Side-chain changes in a minibinder for a fungal phospholipid transfer protein

The target was a phosphatidylglycerol/phosphatidylinositol transfer protein from the fungal group leotiomyceta, possibly represented by a single domain. The site considered here comprised strands and loops toward its C-terminal end, together with a short stretch near its N-terminus. All structures and binding effects described below were computed, and none is an experimental observation.

Target sequence: MRLTTSPVLILLWSSLAVGFPSMPWSAKDQAPIMQGSKMSVPGENPFNYCFAPDHDILTIKKVDLDPPHPMPGKTLTVNASGTFHEEVAVGSMARIQVKYGLIRLINQEVDLCEQIEAVDMHCPIKKGDMVFLKSIELPKEIPPGKYTVLADVFTEGKDQITCIEAQITF

Starting 84-residue binder: DEEQEEEIRKIILRFFAELSGAKNDEEVDAIAERAKAALRRLKGEEAEEAERQVEQVADWYKKNGLFGRFSFFFYLILYFKYNQ

Every mutation was made in the binder. Each mutant was compared with the parent sequence, meaning the best design up to that point.

The first mutant combined Asp1→Glu and Gln84→Leu at the termini with Glu46→Tyr and Gln53→Arg in helix 3. The starting binder had no reliable placement on the target, so the old residues had no assignable partners. The combination was disfavored by the calculation and was dropped. Its placement was also uncertain, leaving no contacts to explain the difference.

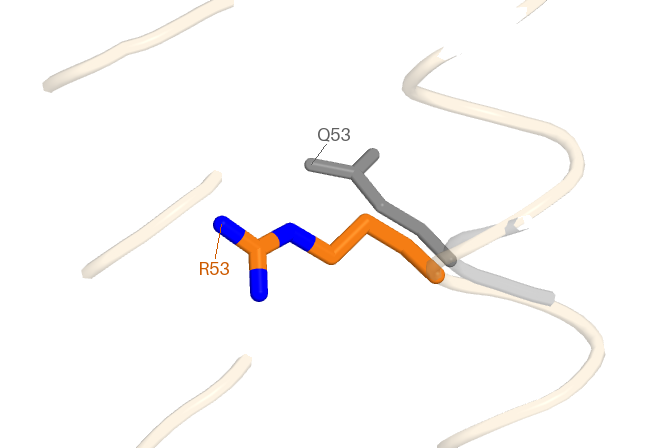
Gln53→Arg, with the old binder overlaid on the new pose and no target residue near enough to draw; close-ups show old side chains in gray, new ones in orange and target residues in blue. Each close-up shows one of several predicted models, with close polar atoms joined by dashes; the text follows the consensus of the predictions, so the two can differ.

Arg9→Gln and Ile12→Met in helix 1 were next combined with Asn64→Lys in helix 3 and Tyr75→Glu in helix 4, again on the unplaced starting binder. The modelled interface improved, and this mutant became the parent sequence. A defined complex emerged, with Gln9 against target Arg104 and Met12 against target Ile103, while Lys64 and Glu75 had no persistent partners. Removing a positive charge near Arg104 may have helped, but the four contributions could not be separated.

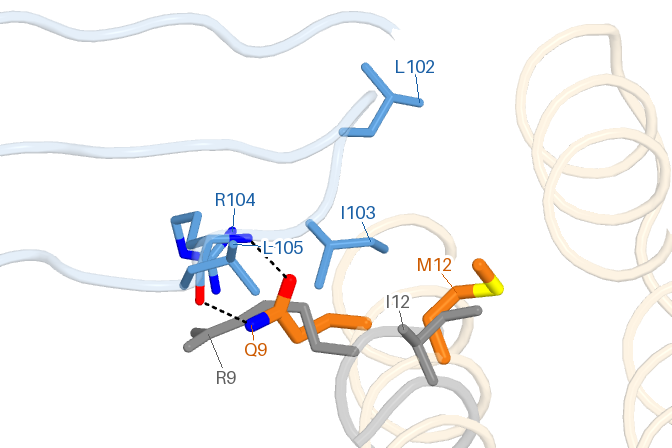
Arg9→Gln and Ile12→Met beside target Leu102, Ile103, Arg104 and Leu105.

Phe16→Trp enlarged a helix 1 ring that rested on target Tyr100. The mutation was strongly disfavored by the calculation, and the binder lost its defined position. The space beside Tyr100 probably could not accommodate the larger indole.

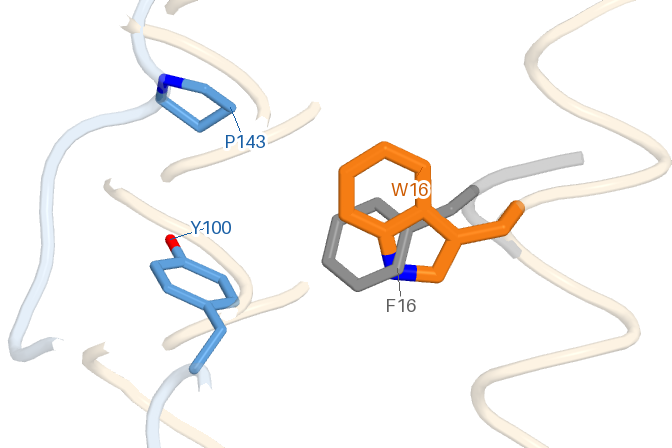
Phe16→Trp overlaid on the parent pose, with target Tyr100 and Pro143.

Gln9→Asn shortened the helix 1 side chain lying against target Arg104 by one methylene. This was expected to hurt binding, and no dependable complex was obtained. The shorter amide may have failed to reach the target strand, and asparagine is also less suited to helices.

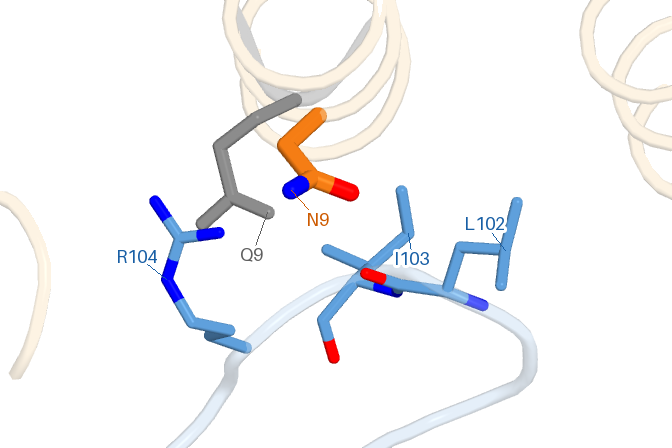
Gln9→Asn overlaid on the parent pose, near target Leu102, Ile103 and Arg104.

Glu6→Arg, Gln53→His, Leu66→Phe and Phe72→Tyr were introduced together. Glu6 had no lasting partner, Gln53 grazed target Tyr100 and Gly101, the loop residue Leu66 met target Glu141, and Phe72 in helix 4 lay on target Pro139. The modelled interface deteriorated sharply, and the binder could no longer be placed reliably. Added bulk near the target loop was one possible cause, although no mutation was isolated.

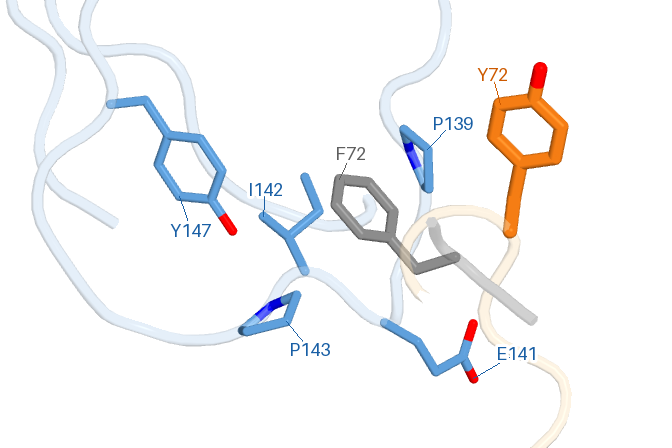
Phe72→Tyr overlaid on the parent pose, with target Pro139, Glu141, Ile142, Pro143 and Tyr147.

Val57→Phe put an aromatic ring in place of a small helix 3 side chain touching target Tyr100. The modelled interaction became much weaker, with no well-defined arrangement remaining. As at position 16, there appeared to be little spare room around the tyrosine.

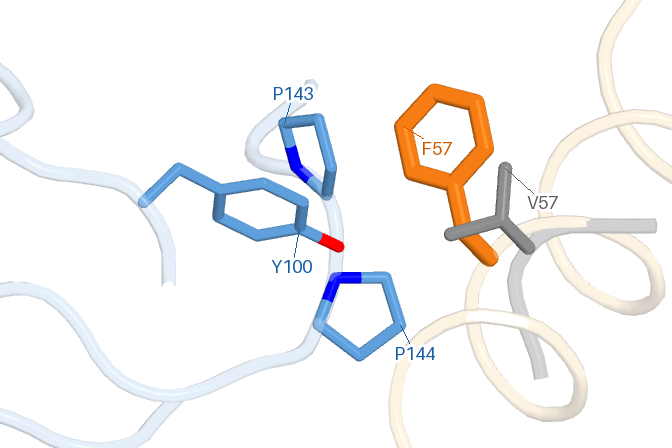
Val57→Phe with target Tyr100, Pro143 and Pro144.

Phe72→Pro altered the residue at the start of helix 4 that contacted target Pro139. The calculation favored this mutation, and it was carried into the parent sequence. Pro72 still touched Pro139, while binder Leu76 lost a contact with target Val8, so the contacts alone did not explain the gain. Proline is well accommodated in the first turn of a helix and may have stiffened this junction.

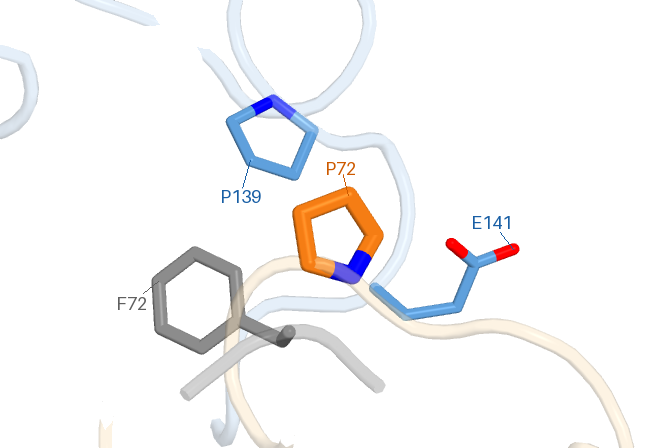
Phe72→Pro, with the old binder overlaid on the new pose, beside target Pro139 and Glu141.

Glu49→Tyr replaced a helix 3 acid that lay against target Leu102. The modelled interaction was essentially unchanged, and the parent sequence was kept. The tyrosine covered target Gly101 and Leu102 as the binder shifted. Binder Glu6 gained a salt bridge to target Arg104, and Phe80 reached target Leu105, but Ile8 and Ala50 left target Ile103, and Phe16 left Leu105. These gains and losses apparently cancelled.

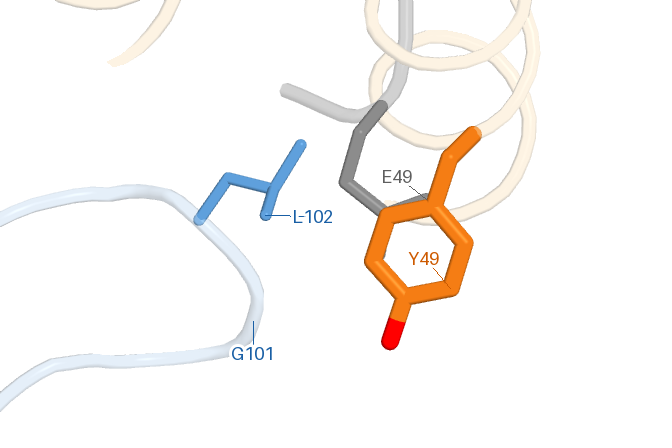
Glu49→Tyr with target Gly101 and Leu102.

Phe80→Trp enlarged a helix 4 residue in contact with target Ile106 and Gln108. The calculation showed no clear preference, so the mutation was not adopted. In a shifted complex, Trp80 lay against target Arg104 and Leu105 and hydrogen-bonded to the Arg104 backbone. Binder Gln9 reached target Ile103, but Ile8, Phe16 and Glu49 each lost a contact along the same target segment, which probably offset the new bond.

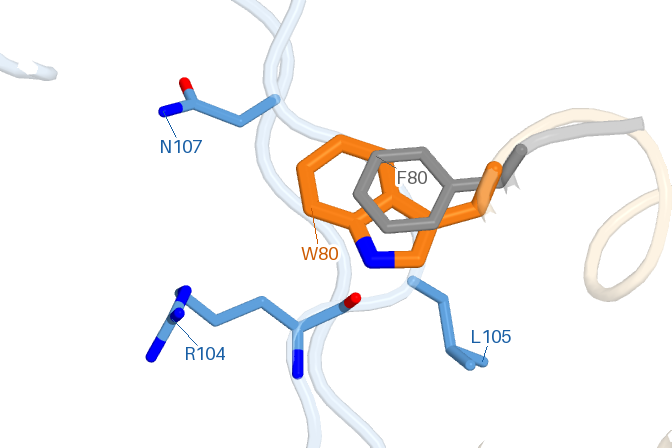
Phe80→Trp, with the old binder overlaid on the new pose, near target Arg104, Leu105 and Asn107.

Leu13→Phe changed a helix 1 residue that only brushed target Leu105. The modelled interaction got weaker. Phe13 did make fuller contact with Leu105, but binder Pro72 came away from target Pro139, suggesting that the local gain disturbed the fit elsewhere.

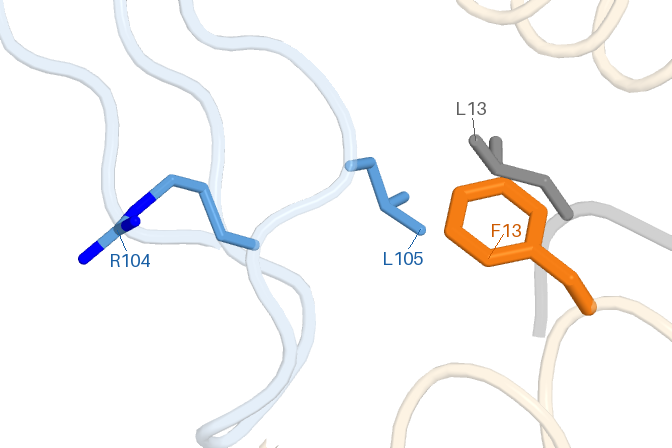
Leu13→Phe beside target Arg104 and Leu105.

Gln53→Leu removed a helix 3 amide that both lay against target Tyr100 and hydrogen-bonded to its backbone. The modelled interface improved greatly, and the mutant became the new parent sequence. Leu53 kept the contact with Tyr100 without the hydrogen bond. Binder Gln9 gave up a bond to the target Arg104 backbone and settled against target Leu105, Glu45 replaced Glu46 against target Leu102, and Glu49 bonded to the Leu102 backbone, while Gln56 lost its packing against target Pro144. A compact nonpolar side chain probably suited the tyrosine's surroundings better than an amide, which is costly to strip of water.

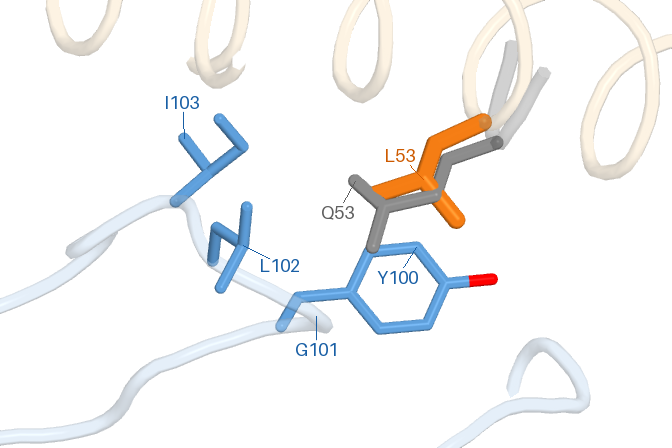
Gln53→Leu with target Tyr100, Gly101, Leu102 and Ile103.

Another mutant carried Glu49→Val, Ser71→His, Phe73→Met and Ile77→Arg. Glu49 had touched target Gly101 and Leu102 and bonded to the latter's backbone, and the loop residue Ser71 had bonded to the backbone of target Glu141. In helix 4, Phe73 had rested on target Pro143, and Ile77 had skimmed target Leu105. The set was expected to hurt binding severely and gave no reliable complex. Disrupting two hydrogen bonds and bringing a charge near Leu105 could each have contributed.

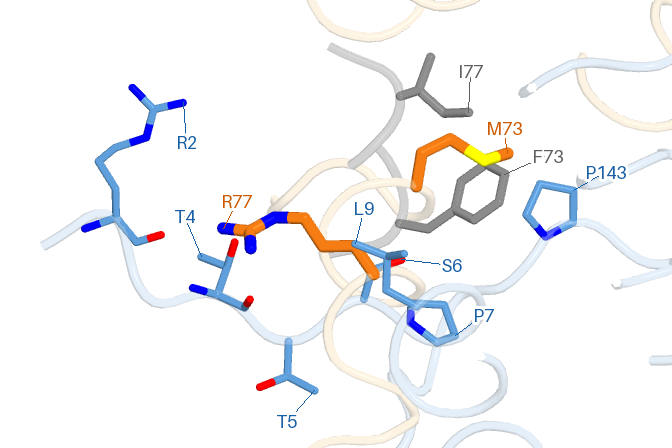
Phe73→Met and Ile77→Arg overlaid on the parent pose, with target Arg2, Thr4, Thr5, Ser6, Pro7, Leu9 and Pro143.

Glu46→Leu substituted a helix 3 residue in marginal contact with target Leu102 and Ile103. It was expected neither to help nor to hurt appreciably, and Glu46 was retained. Leu46 engaged both target residues, and binder Glu49 also reached Ile103. However, binder Met12 lost Ile103, Glu45 lost Leu102, and Leu76 lost target Leu9, so the packing seemed merely redistributed.

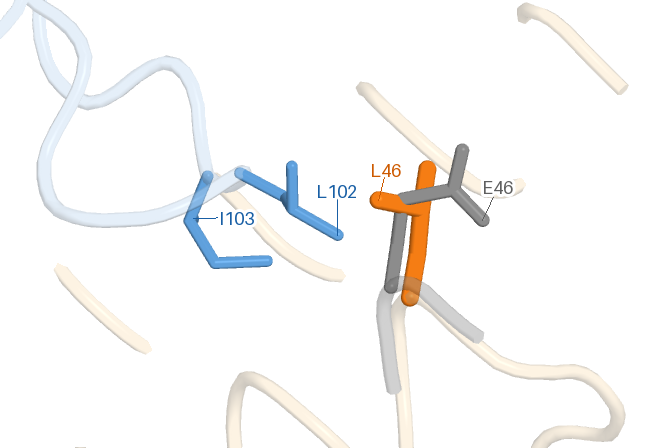
Glu46→Leu beside target Leu102 and Ile103.

Glu55→Gln neutralized a helix 3 residue with no consistent target partner. The modelled interaction stayed about level, and the parent sequence stood. Gln55 likewise remained outside the interface. Binder Leu76 and Phe80 both lost contact with target Leu9, suggesting that this patch mattered little.

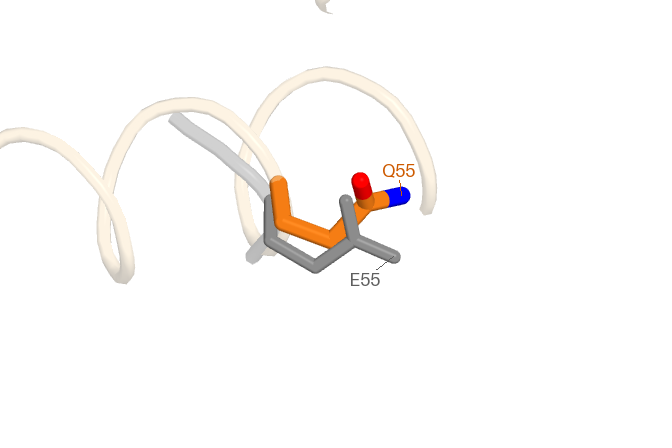
Glu55→Gln, with no target residue close enough to be shown.

Glu46→Pro was then combined with Phe73→Trp, Glu75→Met and Phe80→Leu. Glu46 had grazed target Leu102 and Ile103, Phe73 had contacted target Pro143, Glu75 had brushed target Thr4, and Phe80 had met target Leu9, Ile106 and Gln108. The modelled interface deteriorated markedly, and the binder shifted. Pro46 remained marginal, Met75 had no stable partner, and Trp73 spread across target Leu105, Pro143 and Tyr147. Leu80 kept only Ile106, while binder Leu76 lost target Val8 and Leu9. The larger ring may have displaced helix 4, or proline may have strained helix 3, but neither was tested alone.

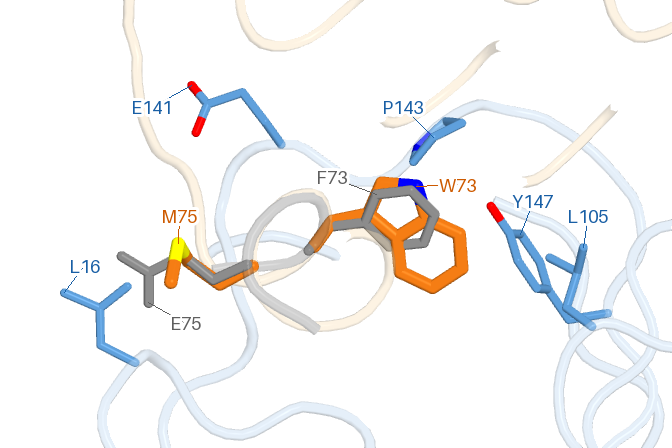
Phe73→Trp and Glu75→Met, with the old binder overlaid on the new pose, near target Leu16, Leu105, Glu141, Pro143 and Tyr147.

Leu53→Phe made the helix 3 residue against target Tyr100 aromatic. The calculation disfavored it by a wide margin. Phe53 reached target Ile103 and Leu105 as well as Tyr100, while binder Val57 gained target Pro143 and Ile77 gained target Ile106. Yet binder Ile8 and Met12 lost Ile103, and Gln9 lost its packing on Leu105. The ring probably crowded helix 1 away from the strand, implying that size mattered here as well as hydrophobicity.

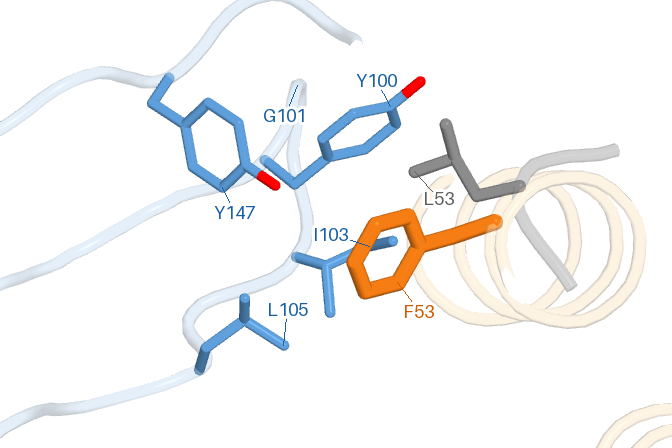
Leu53→Phe with target Tyr100, Gly101, Ile103, Leu105 and Tyr147.

Glu49→Asp, Pro72→Val, Phe73→Ile and Asn83→Asp were made together. Glu49 had engaged target Gly101 and Leu102, including the backbone bond, Pro72 and Phe73 had rested on target Pro139 and Pro143 respectively, and Asn83 had lightly touched target Gln108. The modelled interaction weakened drastically, and the binder's position became uncertain. A shorter acid might have missed the backbone, and two β-branched residues might have unsettled helix 4, though the cause remained unresolved.

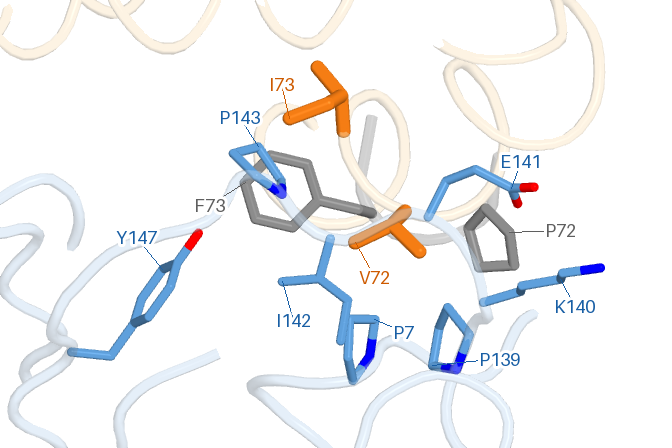
Phe73→Ile and Pro72→Val overlaid on the parent pose, with target Pro7, Pro139, Lys140, Glu141, Ile142, Pro143 and Tyr147.

Phe70→Leu reduced a binder loop residue that made no sustained contact with the target. It was expected to hurt binding and was discarded. Leu70 also had no regular partner, binder Glu46 gained target Leu102, and Leu76 lost target Leu9. These changes did not readily explain the result; the phenylalanine may have supported the binder's own loop.

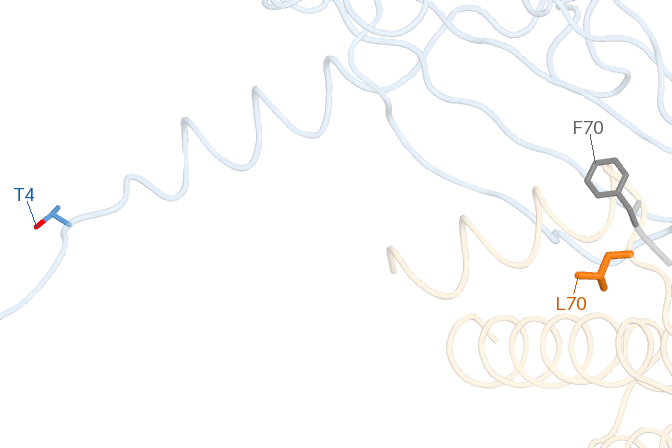
Phe70→Leu near target Thr4.

The best design overall was therefore the Gln53→Leu mutant, which also carried Arg9→Gln, Ile12→Met, Asn64→Lys, Tyr75→Glu and Phe72→Pro. The calculation strongly favored it over the starting binder and predicted its interface with confidence.

Final binder sequence: DEEQEEEIQKIMLRFFAELSGAKNDEEVDAIAERAKAALRRLKGEEAEEAERLVEQVADWYKKKGLFGRFSPFFELILYFKYNQ

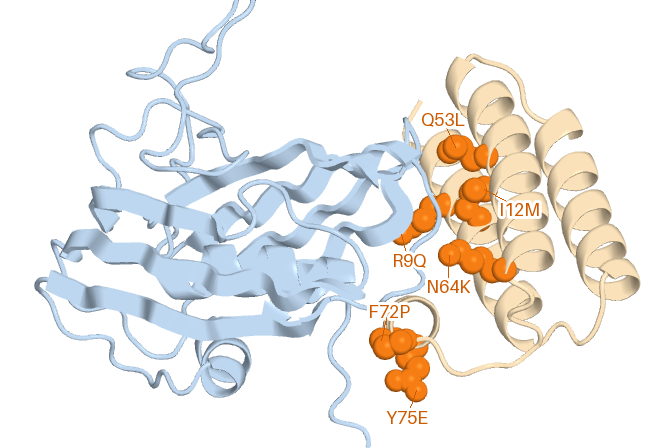
The whole final complex, with the target in pale blue, the binder in pale orange and side chains that differ from the start as orange spheres.

Taken together, the predictions favored closely fitted nonpolar packing on the target segment from Tyr100 to Leu105. Binder Phe16, Leu53 and Val57 surrounded Tyr100, while Ile8, Met12 and Ala50 covered Ile103. Polar side chains with sufficient reach complemented this core: binder Gln9 and Glu49 bonded to the backbones of target Leu105 and Leu102, Gln56 bonded to target Tyr100 and the Pro144 backbone, and Glu5 paired with target Arg104. Along the target loop from Pro139 to Pro144, the favored design presented the rings of Trp60, Pro72 and Phe73, with Leu66 against target Glu141 and Ser71 bonded to its backbone. Binder Leu76 and Phe80 covered the edge of the site, including target Val8, Leu9, Ile106 and Gln108.

The clearest preferences were for leucine at binder position 53, proline over phenylalanine at 72 and glutamine over asparagine at 9, whereas positions 46, 49, 55 and 80 each tolerated a substitution without predicted benefit. The predictions argued against larger aromatic residues at 13, 16, 53 and 57, and against replacing Phe70 with leucine. Above all, they favored side chains sized to the space around target Tyr100, since extra bulk there repeatedly came at the expense of the modelled interface.